# A minibinder against a Burkholderiales oxidoreductase

A proline in a helix was the most distinctive residue of this site on an oxidoreductase from Burkholderiales. It lay on a largely helical surface that mixed nonpolar, polar and charged side chains. A 71-residue minibinder faced this surface with two helices and a loop.

Target sequence: MTTDGAMPRVRPMSHARTPTTARRAAPAGPLPRTIVTGASSGIGRSLALELARCGVPVLAVARQAEPLQALADAHGLIEPWVADLSRIEEIDGLAAQWLLRYPDIGALVNNAGIQNDLRVDDADYRAQDMRAEVEINLLAPMVLTRVLLPHLQAQQRAWVVNVGSVLGSCPKRTAAVYSATKAGLDLFTQALRVQMHGSPVRVVHAVMPLVDTPMTRGRGRGKIPSDVAAQALVRGLMAGHTDIRIGKARAAWHLQRWAPGLLARLLRTA

Starting binder sequence: MRYRVENLTPERREELRKLVRELIAQYQRRERATERAIRRTGSGRRRRKLKKLLRTLRRAIRYYEGHLADL

Structure prediction before any mutation:
């Protein structure tokens, strides 16, 4: 550790976990019925399918009925639920309905999110777009967690999984608001984990890969496939890990720790 | 600011009240069952787990009762 003094310095790490020691956590076993938000596309869709493949019942939540129905048709353990999580005032009612119908819910995966790829001063970037990013990426996870947490604490084993991004610690030029929401979600996750110490609730931060890392991929192979990311996340959850960094997010975490100026430069060109 | 209350129609608020009342009743049934189980259990690890569960259920009831009062 660089300093044990009272004054913080440029330090990339909390004192908490190294990847090796985090892997020694007791295996968690199969997850209970799991809510997955943002389940109709991308990582969320792949997570719903992978959980179901592992025998986990899934409540798949998204705005669009057709992709959710297709997902439910693909696997009998997946149940669709159409909801718009930007409607913050409706979340308490949604959660109450879920808990009444599925009292065995034991995990929440906060994966829904949006990203506007715009500069703060871009004329097309309106205050309502910024509001939507904050509401969907940060406020909805917090409100869902708030309403579900008393239930989750009454389970034998429970999870809150917050899907973050390396952009939450290493922002890029056209993602200022998005980066702020993911940094806020990161800090919320850390605080919630402290609050839940000694409870049955495991609070997990799952950090998705860099949007673009030309140094590591070379030929513009952009992103890790979403099914590979989902498989890695589910493996980490079942192994009992609470900090899960997928693909190049692990490398970015080390780079931020030891050479933050270089990482910031790489992300600016993305 | 309580923008959840401000943003709900009266009909939606009443639906939410009904849902929350039903959820409270579900937790109260679990509370009573847990109290009965504690009465049947001697000292030891199982009794301590049941008492911890009971505290958690009571906290959930207080949370949802407070939420109901704000609706």
């Amino acid at each position: 550790m660089t300093t044990d003094g009272a004054m913080p310095r440029v330090r990339p790490m909390s004192h908490a976990r190294t990847p090796t020691t985090a892997r020694r956590a007791a295996p968690a076993g199969p997850l209970p019925r799991t809510i997955v938000t943002g389940a109709s596309s991308g990582i969320g869709r792949s997570l719903a399918l992978e959980l179901a493949r592992c025998g986990v019942p899934v409540l798949a939540v998204a705005r669009q009925a057709e992709p959710l129905q297709a997902l439910a048709d693909a696997h009998g353990l997946i149940e669709p639920w159409v909801a718009d999580l930007s409607r913050i005032e409706e979340i308490d009612g949604l959660a109450a309905q879920w808990l009444l119908r599925y009292p065995d819910i034991g995990a929440l995966v906060n994966n829904a999110g949006i990203q506007n790829d715009l500069r703060v001063d871009d004329a097309d970037y309106r205050a309502q777009d910024m509001r939507a990013e904050v509401e969907i990426n940060l406020l909805a996870p917090m409100v869902l967690t708030r309403v579900l947490l008393p239930h989750l604490q009454a389970q034998q084993r429970a999870w809150v999984v917050n899907v973050g991004s390396v952009l939450g610690s290493c922002p890029k030029r056209t993602a200022a608001v998005y980066s702020a929401t993911k940094a806020g979600l990161d800090l919320f996750t850390q605080a919630l984990r402290v609050q839940m110490h000694g409870s049955p609730v495991r609070v997990v931060h799952a950090v998705m890969p860099l949007v673009d890392t030309p140094m590591t991929r070379g030929r513009g192979r952009g992103k890790i496939p979403s099914d590979v990311a989902a498989q890695a996340l589910v493996r980490g959850l079942m192994a009992g890990h609470t900090d899960i960094r997928i693909g190049k997010a692990r490398a970015a975490w080390h780079l931020q720790r030891w050479a933050p100026g270089l990482l910031a430069r790489l992300l600016r060109t993305a | 600011m309580r923008y959840r209350v401000e943003n709900l129609t009266p009909e939606r608020r009443e639906e939410l009240r009904k849902l929350v009342r039903e959820l409270i009743a579900q937790y109260q049934r679990r509370e009573r069952a847990t109290e009965r189980a504690i009465r049947r259990t001697g000292s030891g690890r199982r009794r301590r787990k049941l008492k911890k569960l009971l505290r958690t259920l009571r906290r959930a009831i207080r949370y949802y009762e407070g939420h109901l009062a704000d609706l």

All structures and outcomes described here were predicted by computation, and none was measured in an experiment. Each mutant was made from the best design up to that point, called the baseline, and compared with it.

## L to Y at position 8

Changing L to Y at position 8 was predicted to be harmful. In the binder's loop, L8 had rested against target E89. The mutant could not be placed reliably on the target, so its contacts offered no explanation, and L8 stayed.

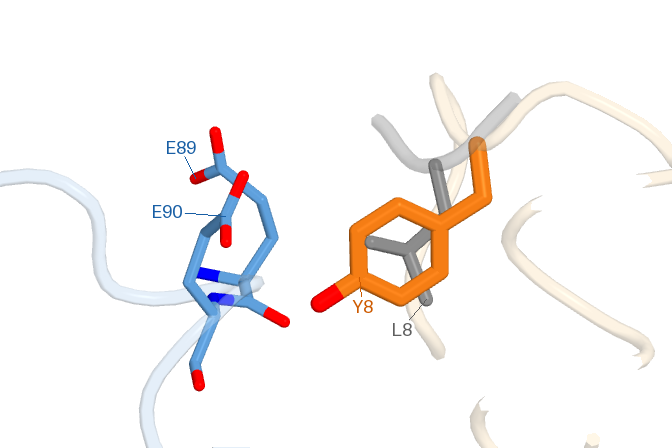
L to Y at position 8, overlaid on the baseline's pose, with the old side chain in gray, the new one in orange and target E89 and E90 in blue. The close-ups each come from a single predicted structure, whose polar contacts are dashed; the discussion ignores those that don't recur across predictions.

## E to I at position 22

The mutant with E to I at position 22 ranked lower. E22, in the binder's first helix, had lain against target L100, whereas the mutant had no dependable binding pose. Isoleucine might seem a natural partner for leucine, but its shorter, branched shape may have fitted less well. E22 was kept.

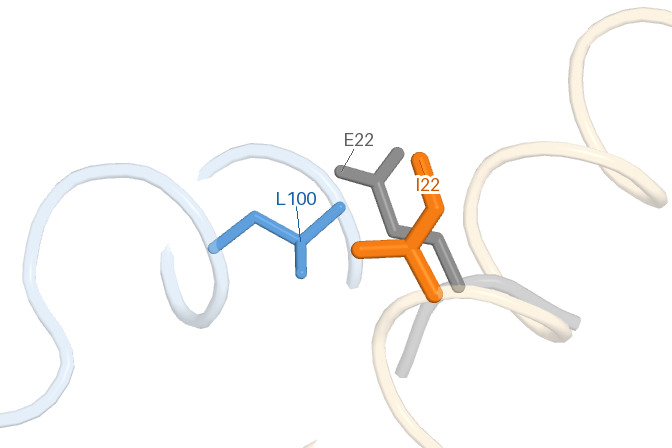
E to I at position 22, beside target L100.

## Y to M at position 64

With Y to M at position 64, computed binding went down. From the binder's second helix, Y64 had hydrogen-bonded to the backbone of target V147 and touched target P150. The mutant's placement was uncertain, but flexible methionine plausibly made a poor substitute for a broad, rigid ring. The change was dropped.

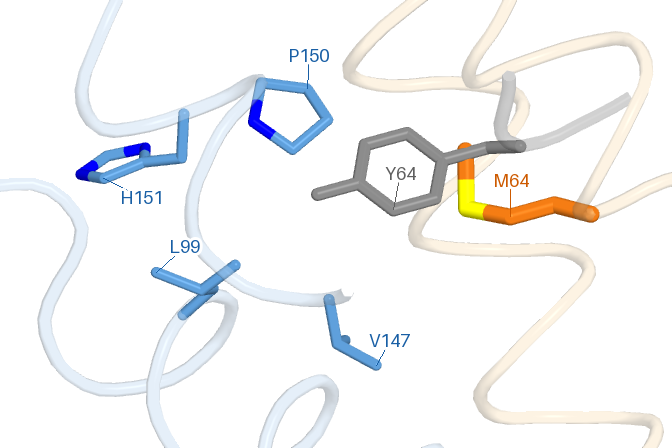
Y to M at position 64, with target L99, V147, P150 and H151.

## L to R at position 8 and R to F at position 12

Together, L to R at position 8 and R to F at position 12 weakened the modelled interaction. Binder L8 had contacted target E89, and binder R12 had formed a salt bridge with target E90, which phenylalanine cannot do. Without a trustworthy pose, neither change could be singled out, and the baseline stood.

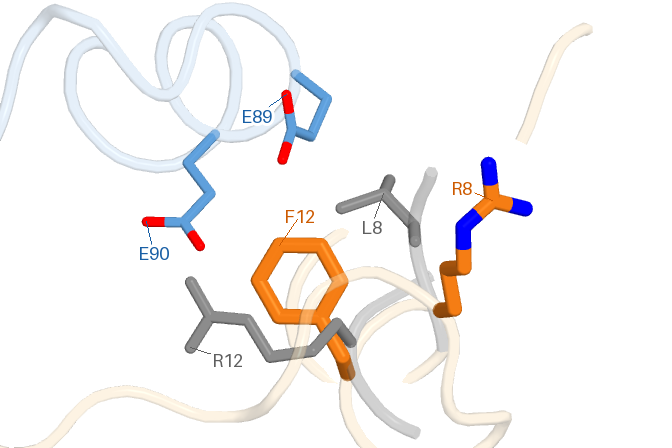
L to R at position 8 and R to F at position 12, near target E89 and E90.

## L to F at position 23 and T to Y at position 56

Combining L to F at position 23 with T to Y at position 56 was predicted to be severely damaging. Binder L23 had nestled against target L99 and L100, and binder T56 against target Q153 and A154. Either new ring may have been too bulky, although no reliable complex emerged to show it. Both changes were discarded.

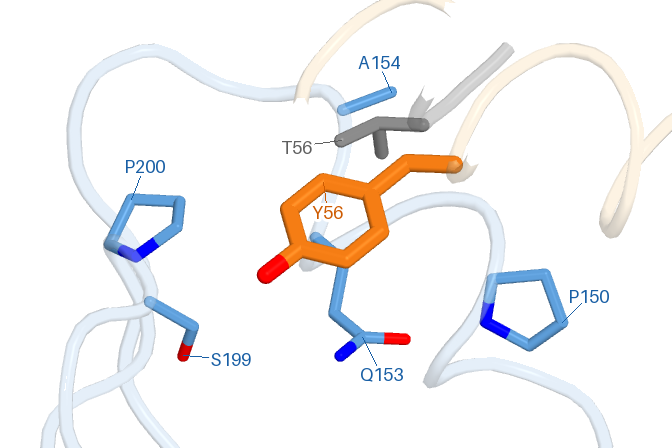
T to Y at position 56, with target P150, Q153, A154, S199 and P200.

## T to N at position 56

Changing T to N at position 56 was predicted to be helpful. Asparagine preserved the contacts with target Q153 and A154 and added a hydrogen bond to the Q153 backbone. Its amide extends farther than threonine's hydroxyl, which probably brought that backbone within reach. N56 entered the baseline.

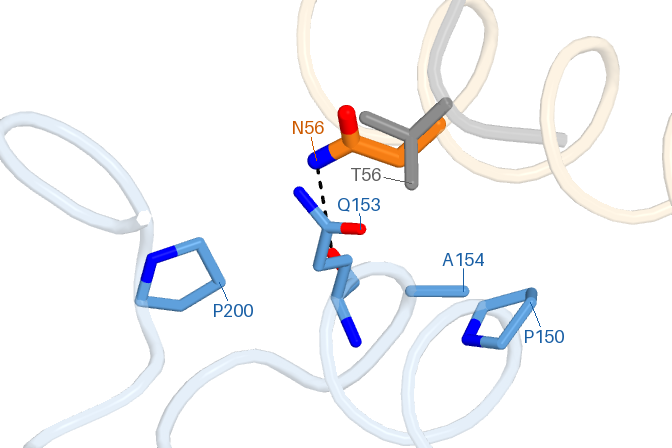
T to N at position 56, with target P150, Q153, A154 and P200.

## M to Q at position 1 and A to F at position 60

The mutant with M to Q at position 1 and A to F at position 60 ranked far lower. Binder M1 had only grazed target R146, while the small binder A60 had sat directly against target P150. A ring there could have forced the helices apart, but the pose was unresolved and the changes were not tested separately. Neither was kept.

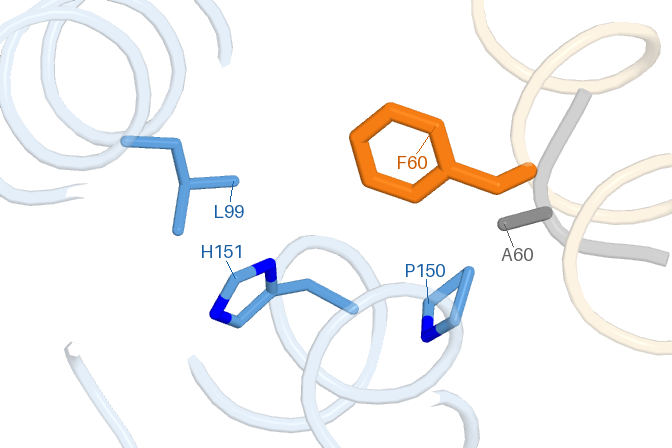
A to F at position 60, with target L99, P150 and H151.

## Y to W at position 64

With Y to W at position 64, computed binding went up. Tryptophan gave up the hydrogen bond to target V147 and the contact with target P150, and settled against target A96 and V147. Its larger ring system probably covered this nonpolar patch better, consistent with the poor showing of methionine.

Elsewhere, binder Q26 gained a hydrogen bond to the backbone of target L100. Binder L19 and L23 lost their packing against that leucine, as did binder Y27 against target H151. W64 was carried forward.

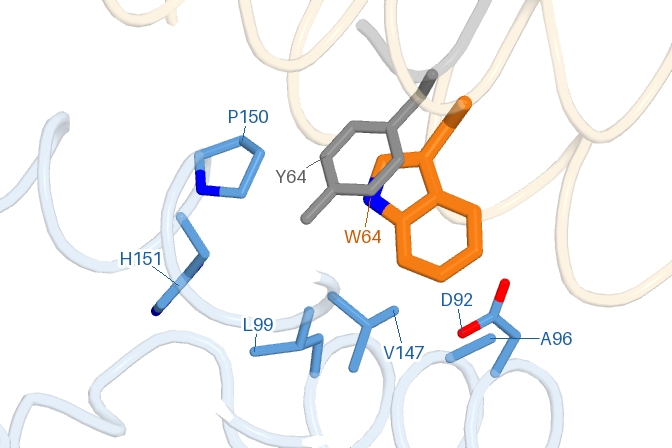
Y to W at position 64, among target D92, A96, L99, V147, P150 and H151.

## L to I at positions 19 and 57

Changing L to I at both positions 19 and 57 strengthened the modelled interaction. Binder L19 had leaned on target Q97, and I19 reached target A96 and L100 as well. Binder I57 kept only a faint version of leucine's contact with target A154, while binder W64 picked up target L99. The broader fit at position 19 was a plausible cause, though neither change was isolated. Both joined the baseline.

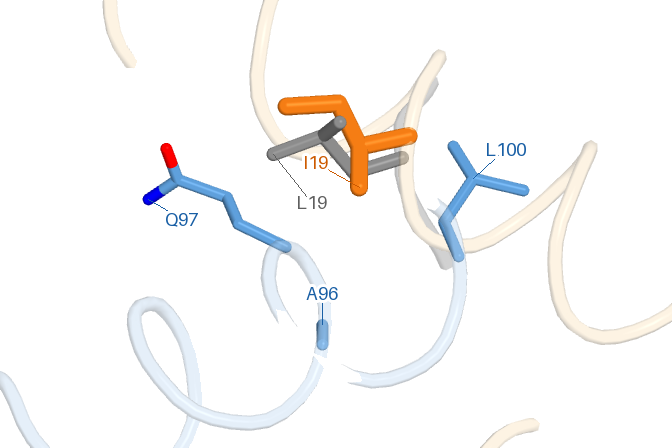
L to I at position 19, with target A96, Q97 and L100.

## R to K at position 59

Swapping R to K at position 59 was predicted to be harmless, with the ranking about the same. Arginine had only brushed target Q153, and lysine made no lasting contact, suggesting a peripheral position. Binder E6 replaced binder Y3 against target E89. The baseline retained R59.

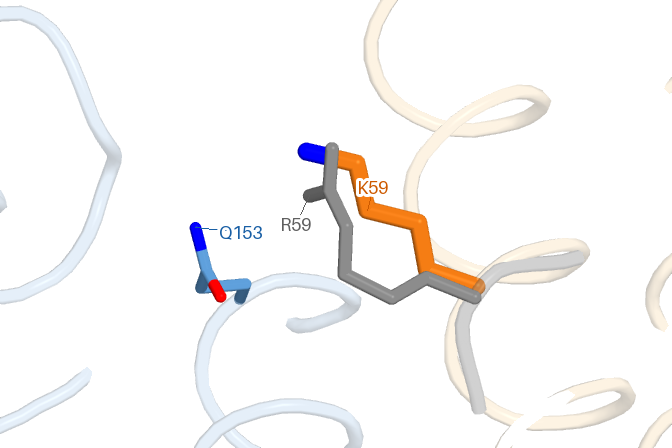
R to K at position 59, near target Q153.

## R to Y at position 12 and I to V at position 19

After R to Y at position 12 and I to V at position 19, computed binding stayed about level. In this baseline, binder R12 merely skimmed target Q97, and Y12 was similarly marginal near target E90 and G93. The shorter V19 held target A96 and Q97 but not L100. Binder L16 gained contact with target G93, and binder Y3 lost target E89. Neither change was adopted.

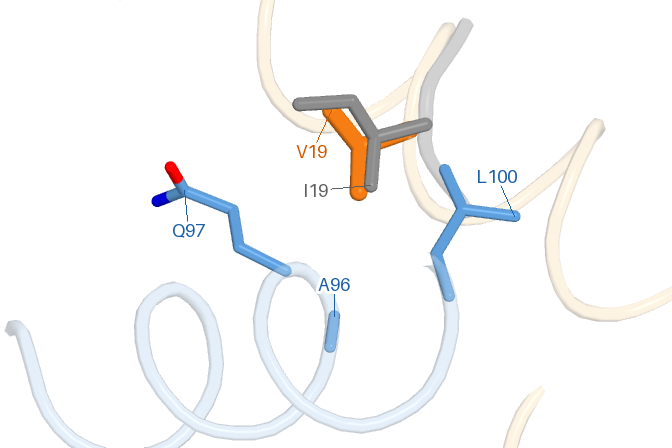
I to V at position 19, with target A96, Q97 and L100.

## Y to R at position 3 and Q to I at position 26

Pairing Y to R at position 3 with Q to I at position 26 was predicted to be damaging. In the binder's loop, Y3 had lain across target I88, E89 and V143, whereas arginine found no stable partner. Binder Q26 had rested on target P103, but I26 only grazed target L100. Either loss could have mattered, and Y3 and Q26 remained.

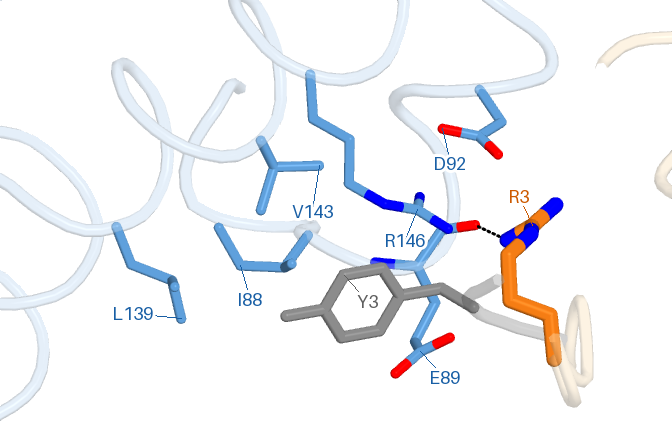
Y to R at position 3, with target I88, E89, D92, L139, V143 and R146.

## V to Y at position 20 and Y to F at position 63

The mutant with V to Y at position 20 and Y to F at position 63 ranked higher. Binder Y20 sat against target A96, which valine had scarcely reached. Binder F63 exchanged a hydrogen bond to target R146 for packing against it, and still met target V147 and P150. Binder W64 lost contact with target L99. Fuller packing at either changed position may have outweighed these losses, and both changes were kept.

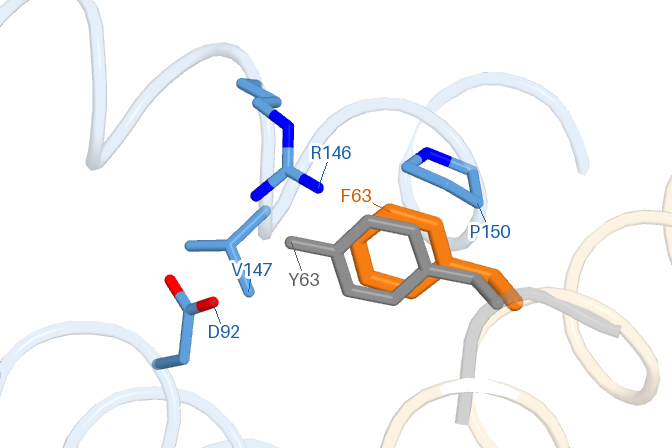
Y to F at position 63, with target D92, R146, V147 and P150.

## Y to K at position 20 and N to W at position 56

With Y to K at position 20 and N to W at position 56, the modelled interaction got weaker. Binder K20 still touched target A96 and added a salt bridge with target D92. Binder W56 stayed against target Q153 and A154 but lacked the backbone hydrogen bond. Binder W64 shifted from target V147 to D92 and L99, and binder L23 lost target L100. The salt bridge apparently did not offset the losses, and neither change was retained.

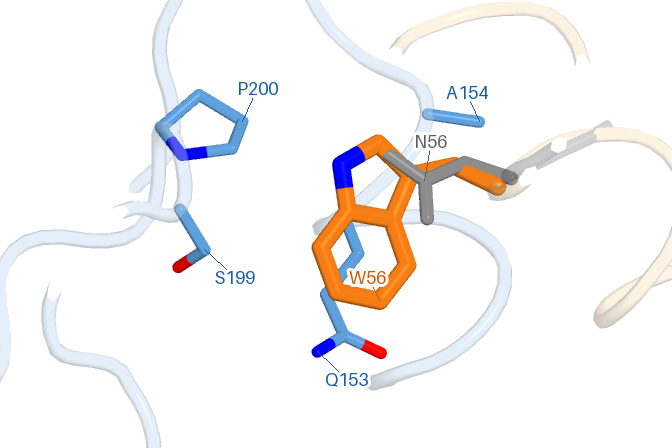
N to W at position 56, with target Q153, A154, S199 and P200.

## The resulting design

The best design carried I19, Y20, N56, I57, F63 and W64. It ranked far higher than the start, and its interface was predicted with confidence.

Final binder sequence: MRYRVENLTPERREELRKIYRELIAQYQRRERATERAIRRTGSGRRRRKLKKLLRNIRRAIRFWEGHLADL

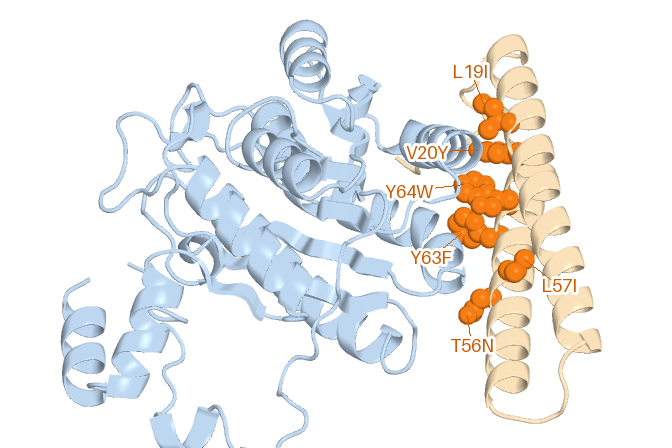
The whole final complex, with the target in pale blue, the binder in pale orange and the side chains that differ from the start as orange spheres.

## What this target wanted from a binder

The predictions favored a nonpolar core spanning both binder helices. On the first, aliphatic I19 and L23 and aromatic Y20 covered target A96, Q97, L99 and L100. On the second, aromatic F63 and W64 met target V147, and small A60 faced target P150. Polar binder residues supplied hydrogen bonds around this core: Q26, R30, K52 and N56 to the target's backbone, Y27 to target H151, and H67 to target D92. Binder Y3 added a ring against target I88. Of the retained changes, only N56 and W64 were tested alone.

The predictions disfavored tyrosine at binder position 8, isoleucine at 22 and methionine at 64. With less certainty, because the changes came in pairs, they also argued against large rings at 23, 56 and 60, and against replacing Y3 or Q26.